The binder considered here, a nanobody (VHH), covers a surface of a bacterial toxin 50 domain-containing protein where a helix ends, the chain turns, and a strand begins. This surface offers backbone groups for hydrogen bonding, along with hydrophobic and charged side chains. All structures and changes in binding are model predictions, untested by experiment.

Target sequence: MIGARISNKQLRHIKDRQEWIQRGQGSYMESMDDAQKVLDAMHSGDANILGRTKQGHLVVEYDGVTGFNNNPVAGFTDQSTNVFMIKGTAKPSVVPTSPTWKQQ

Starting nanobody: QVQLVESGGGLVQAGGSLRLSCAASGSISSFDLMGWYRQAPGKQRELVAVILSSGTTVYADSVEGRSTISSDNAKNTVYLQLSSLKPEDTAVYYCNAKKYRRGGGRGSTTYWGQGTQVTVSS

Modelled complex:
Amino acid sequence: MIGARISNKQLRHIKDRQEWIQRGQGSYMESMDDAQKVLDAMHSGDANILGRTKQGHLVVEYDGVTGFNNNPVAGFTDQSTNVFMIKGTAKPSVVPTSPTWKQQ
Amino acid sequence: QVQLVESGGGLVQAGGSLRLSCAASGSISSFDLMGWYRQAPGKQRELVAVILSSGTTVYADSVEGRSTISSDNAKNTVYLQLSSLKPEDTAVYYCNAKKYRRGGGRGSTTYWGQGTQVTVSS
């Protein structure tokens, strides 16, 4: 139930965009194109689907894109990762997460 | 090398049902993911349904509520039941399996079947 096109809400997760800064400079990708590449790989079978979060968001791994995880509670700043949550359904966004994410 | 062989495709009337089967030449319990993708003429390959070794399932929006993926480890076979078929479901359906790499790196070994044609007439 995940749409094919990245939502404009993705700008909240793009480095140096005003939307990202206003959101508190959390986890980010370097471009909208990178987010679209992850979404395309999930749909085509080129990404590894790892599982779902407790909230039901798909988690995928795709080695073709590097994102950056910011989780100050866990002590991570600009942590490189190939692991992403896909949030939303019809208008999805892609949010980098822990490179060691595991299904609970 | 693992071989994946699809069966169960064919011509069906709109509103009908089909069960697709994917038989693996080795144990399916060794895969982290098995499932089905499809490709219609002029379109990119798209996910239909996958099942993870954890039992987690993922369905494309276009088939949610009208499809069920399941596995039978004893027969080394994964099934896709499609119902309420529409002309838009016409495509080649491919079985897919992935074994995720352990130790020494990320990535996967990926296997694809040769595909089975599903044609839904109005």

Residues are numbered sequentially along each chain, without an antibody numbering scheme. The nanobody framework meets target H43 to D46, while its CDR loops lie over target N48 to R52 and neighboring L58 and E61. Each variant is compared with the parent sequence, the best design up to that point, and all replacements are in the nanobody.

## Variant 1: two phenylalanines

L33->F in CDR1 is combined with Y100->F in CDR3. L33 rests against target I49, while Y100 contacts target N48 and L50 and hydrogen bonds to the I49 backbone. Predicted binding is sharply reduced, and no reliable complex emerges. Extra bulk at 33 or loss of the tyrosine hydroxyl could be responsible.

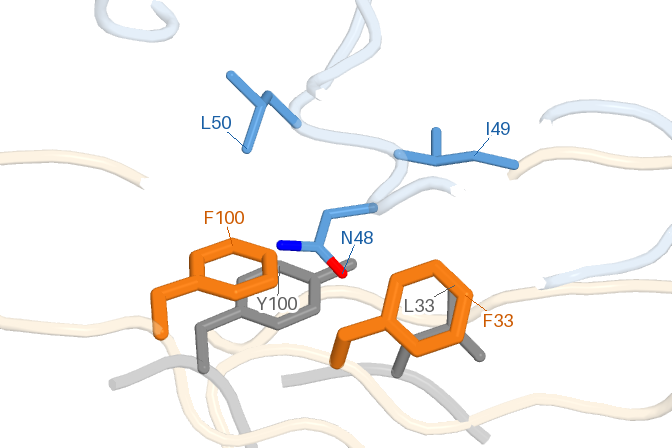
Y100->F and L33->F near target N48, I49 and L50, with old side chains gray, new ones orange and target residues blue. Only one of the repeated predictions is pictured each time, with dashes for its possible hydrogen bonds; the text follows the consensus of the predictions, so the two can differ.

## Variant 2: positions 52, 59 and 108

L52->E and Y59->W in CDR2 accompany S108->D in CDR3. L52 touches target I49, Y59 has no consistent contact, and S108 hydrogen bonds to target N48. The combination is expected to reduce affinity greatly, leaving the binding orientation uncertain. A carboxylate beside hydrophobic I49 may be costly, though no replacement is tested alone.

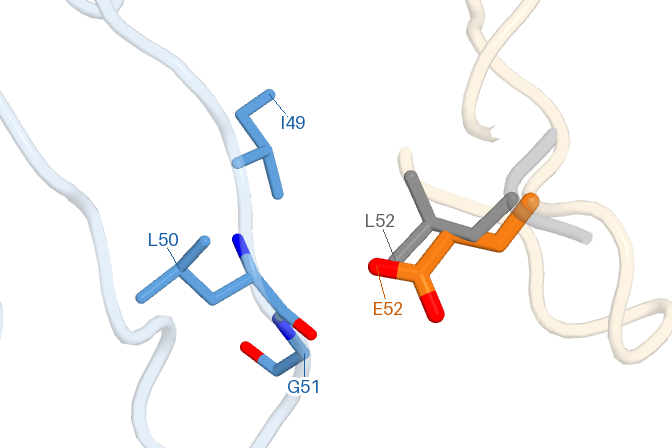
L52->E, overlaid on the parent pose, with target I49, L50 and G51.

## Variant 3: position 98

K98->T shortens a CDR3 side chain that hydrogen bonds to the backbone of target G45. It is predicted to weaken binding substantially. The threonine only grazes target N48 and is probably too short to reach the turn from this pose.

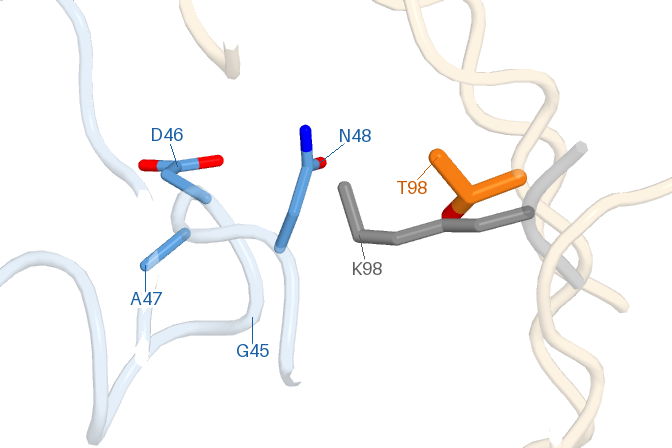
K98->T beside target G45, D46, A47 and N48.

## Variant 4: positions 57, 58 and 106

CDR2 receives T57->K and V58->E, and CDR3 receives R106->Y. The original residues brush target R52, pack against target L58 and lie against target E61, respectively. Predicted binding falls steeply, with no dependable pose. Each change is chemically suspect: lysine approaches an arginine, glutamate faces a leucine, and a positive charge disappears beside a glutamate.

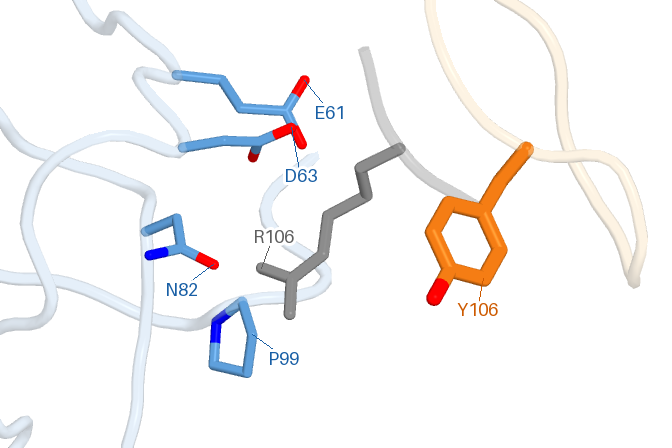
R106->Y, overlaid on the parent pose, with target E61, D63, N82 and P99.

## Variant 5: positions 33 and 53

L33->S removes the CDR1 leucine that rests on target I49, and S53->R changes a CDR2 residue with no lasting contact. Predicted binding is improved, and this becomes the parent sequence. Neither new residue holds a steady contact, but nanobody V50 now packs against target I49 and nanobody R106 against target D63. A smaller residue at 33 may let the loops settle differently, although the arginine could also contribute.

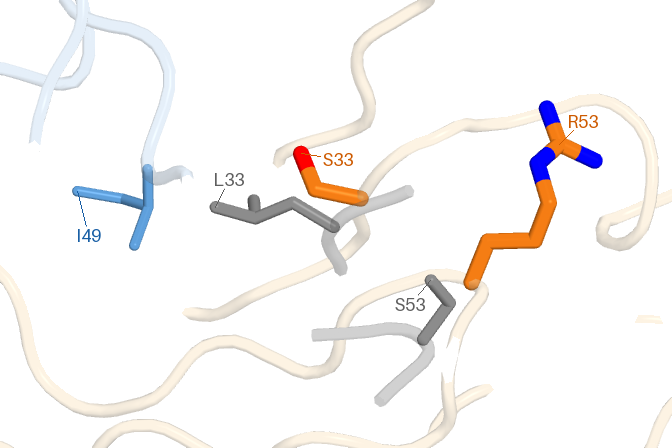
L33->S and S53->R, shown with target I49.

## Variant 6: position 32

D32->S removes a negative charge from a CDR1 position that makes no regular contact. The replacement is expected to enhance affinity and is carried forward. S32 also stays clear of the target, so the effect appears indirect. Nanobody D61 gains a salt bridge to target R52, and nanobody R102 contacts target L50 and pairs with target E61. These gains may outweigh the loss of V58 packing on target L58 and of the Y100 bond to the target backbone.

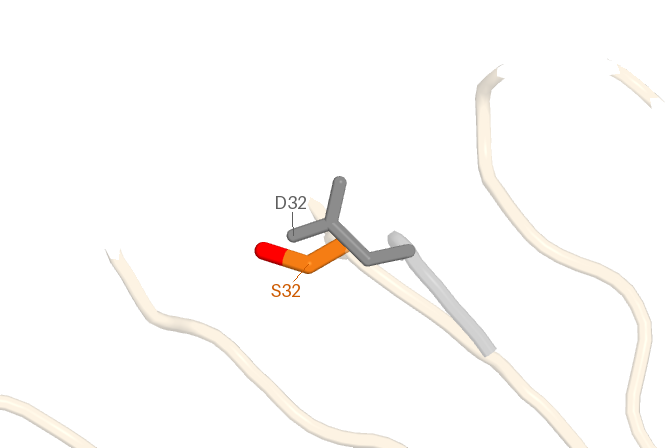
D32->S, with no target residue near enough to be drawn.

## Variant 7: position 102

R102->T alters a CDR3 arginine that lies against target L50, forms a salt bridge with target E61, and hydrogen bonds to the backbone of target P99 and W101. Predicted binding is greatly reduced. Threonine keeps none of these contacts, presumably because it lacks both the reach and the charge.

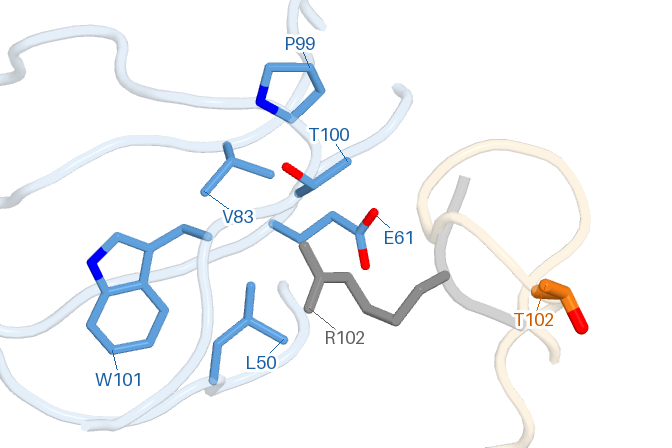
R102->T with target L50, E61, V83, P99, T100 and W101.

## Variant 8: positions 56 and 58

T56->S and V58->G trim CDR2, where T56 touches target Q103 and V58 packs against target I49 and G51. Together they are predicted to weaken binding severely, and the complex is no longer well defined. Glycine removes hydrophobic surface and loosens the backbone, which plausibly adds to any cost of the serine.

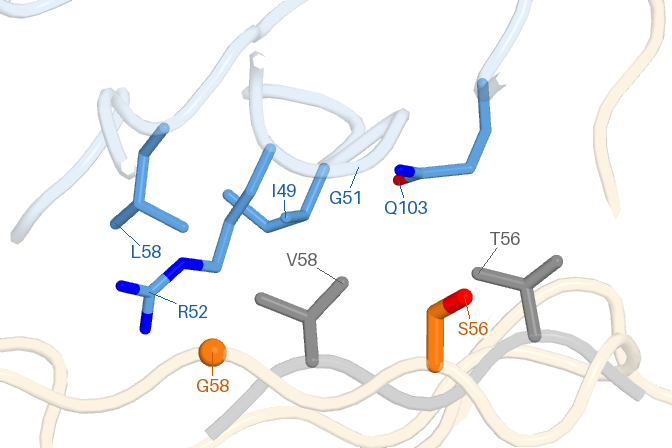
V58->G and T56->S with target I49, G51, R52, L58 and Q103.

## Variant 9: positions 98 and 100

K98->E and Y100->A both fall in CDR3. Both original residues contact target N48, and K98 also bonds to the backbone of target G45. A large loss of affinity is expected, and no credible pose is found. Glutamate cannot donate a hydrogen bond to a backbone carbonyl and may be repelled by target D46, while alanine gives up the ring's packing surface.

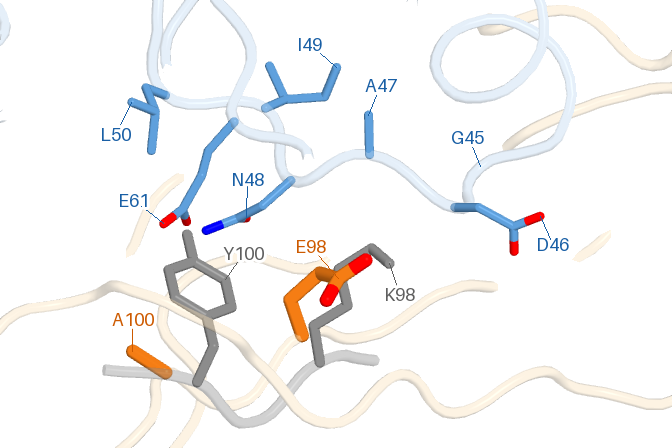
K98->E and Y100->A with target G45 through L50 and E61.

## Variant 10: position 102 again

R102->H puts an imidazole in place of the arginine that spans target L50, E61, P99 and W101. Predicted binding is far weaker. H102 makes no stable contact, and a new bond from the nanobody G105 backbone to target E61 does not compensate. Like threonine, the mostly neutral histidine seems unable to supply arginine's length and charge.

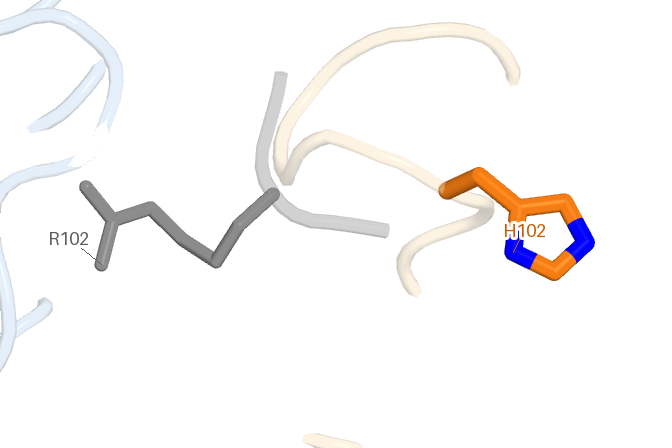
R102->H, with the parent overlaid on the new pose and no target residue close enough to show.

## Variant 11: position 100

Y100->R replaces a CDR3 ring that now touches only target N48. This is predicted to strengthen binding, and the variant becomes the parent sequence. R100 forms a salt bridge with target E61, while nanobody R102 releases target L50, E61 and P99. The acidic residue has changed partners, suggesting that position 100 is the better place from which to reach it in this pose.

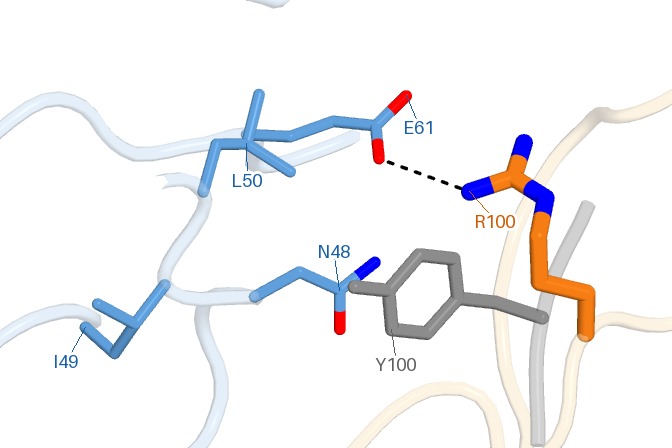
Y100->R with target N48, I49, L50 and E61.

## Variant 12: position 98 in the current parent

K98->T is tried where the lysine bonds to the backbone of target G45, D46 and A47 and contacts N48. Predicted binding is markedly reduced. T98 retains only the N48 contact. New hydrogen bonds form from nanobody S33, R45 and N96, but nanobody D61 loses target R52 and S108 loses target N48. The lysine appears to anchor this arrangement at the turn.

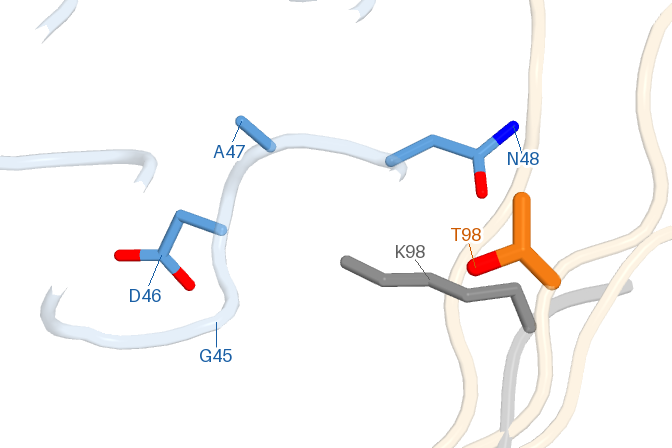
K98->T with target G45 through N48.

## Variant 13: positions 98 and 109

K98->T, affecting the same backbone bonds, is paired with T109->I at a CDR3 position without steady contacts. The pair is expected to reduce affinity considerably. T98 contacts target N48, and I109 does not engage the target. Framework R45 and L47 gain polar contacts, but CDR2 loses packing on target Q103 and I49. Isoleucine evidently does not make up for the missing lysine.

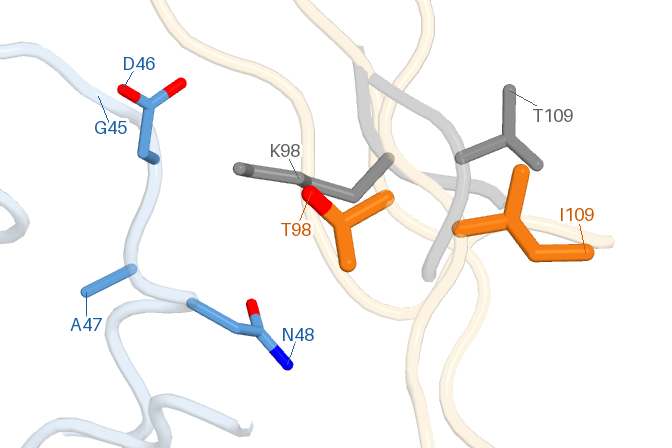
K98->T and T109->I with target G45 through N48.

## Variant 14: position 56

T56->S removes a methyl group from the CDR2 residue that touches target Q103. Predicted binding is reduced, though less than in variant 8. S56 has no persistent contact, and nanobody L52 comes away from target L50. That lost packing probably outweighs the backbone hydrogen bonds gained by nanobody R45 and N96.

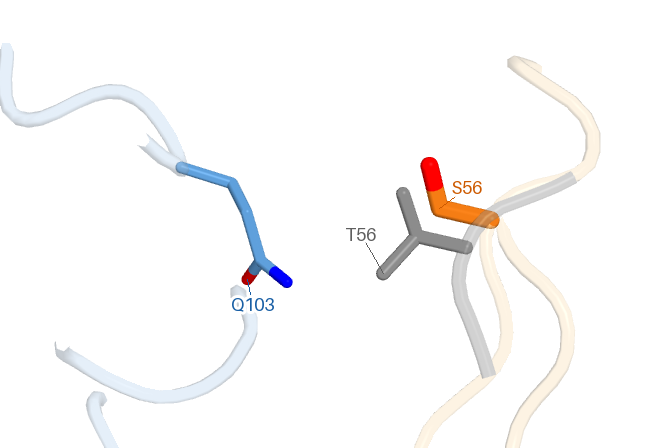
T56->S beside target Q103.

## Variant 15: position 58

V58->P changes the CDR2 valine lying against target I49 and G51. It is predicted to weaken binding greatly. Proline keeps only the I49 contact. Nanobody E46 now touches target M1, while nanobody K98 loses its bond to the target D46 backbone. Proline's constrained backbone may distort this part of the nanobody.

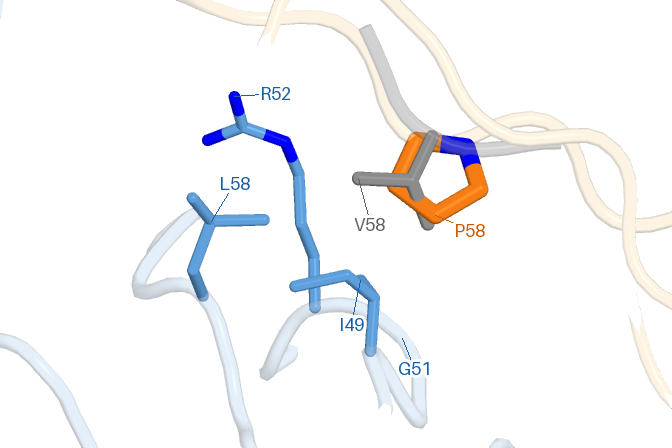
V58->P with target I49, G51, R52 and L58.

## Variant 16: positions 30, 56 and 98

S30->G in CDR1 joins T56->S and K98->T. S30 has no steady contact, T56 touches target Q103, and K98 bonds to the backbone of target G45 to A47 and contacts N48. Predicted binding is improved, giving a new parent sequence.

The nanobody shifts on the target. S56 hydrogen bonds to target R52, T98 packs against target N48, and nanobody S32 and S33 both bond to the target I49 backbone, with S32 also touching target L50. Some framework packing is lost. G30 makes no contact, but its flexibility may help CDR1 approach the strand; it is never tested alone. The other two replacements are each unfavorable singly, so their value appears to depend on context.

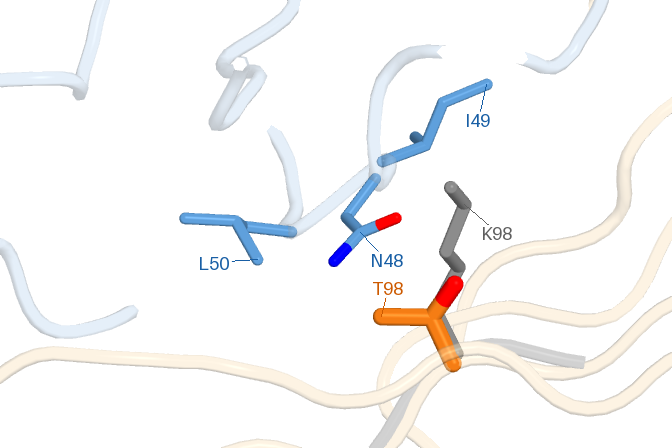
K98->T with target N48, I49 and L50, the parent overlaid on the new pose.

## Variant 17: positions 33, 98 and 108

S33->Q, T98->K and S108->A are made together. S33 packs on target I49 and bonds to its backbone, T98 touches target N48, and S108 hydrogen bonds to target N48 and E61. The set is expected to reduce affinity sharply.

The pose moves again. Q33 keeps the backbone bond, K98 reaches target G45, and nanobody R100 pairs with target E61. However, A108 scarcely touches the target, nanobody S32 leaves the strand, and nanobody R45 loses its salt bridge to target D46. The missing hydroxyl at 108 and the larger residues at 33 and 98 may all disturb the close fit.

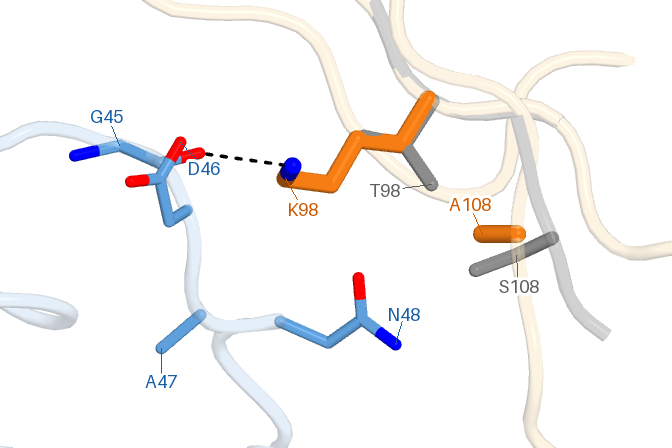
T98->K and S108->A with target G45 through N48, the parent overlaid on the new pose.

## What the target favors

Variant 16 is the best design overall, with a confidently modelled interface and predicted binding far stronger than at the start. It carries S30->G, D32->S, L33->S, S53->R, T56->S, K98->T and Y100->R.

Final nanobody: QVQLVESGGGLVQAGGSLRLSCAASGSISGFSSMGWYRQAPGKQRELVAVILRSGSTVYADSVEGRSTISSDNAKNTVYLQLSSLKPEDTAVYYCNATKRRRGGGRGSTTYWGQGTQVTVSS

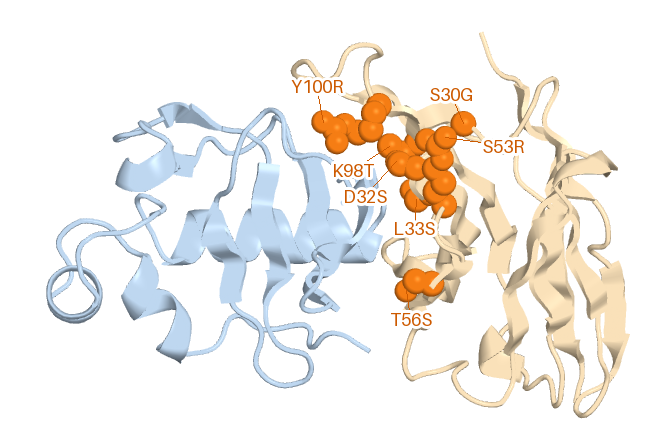
The final complex, with the target pale blue, the nanobody pale orange, and side chains that differ from the start as orange spheres.

The predictions favor small polar residues along the target strand. Nanobody S32 and S33 bond to the target I49 backbone, S56 to target R52, and S108 to target N48 and E61, with T98 and T110 also meeting N48. Hydrophobic V50 and L52 of the nanobody cover target I49, G51 and R52. Framework Y37, R45, L47 and W112 hold target H43 to D46, with R45 supplying the salt bridge.

They also favor a long, basic CDR3 side chain near target L50, E61 and W101. R102 fills this role first; in the final pose, R100 lies on L50 and bonds to the W101 backbone. Position 98 suits lysine while it reaches the target turn, and threonine only in the shifted pose.

Predicted binding argues against proline at nanobody position 58 and against shortening R102 while it holds target E61. Less certainly, because the replacements come in groups, it argues against acidic residues at 52, 58, 98 or 108, glycine at 58, bulk at 33, and loss of the hydroxyl at 108.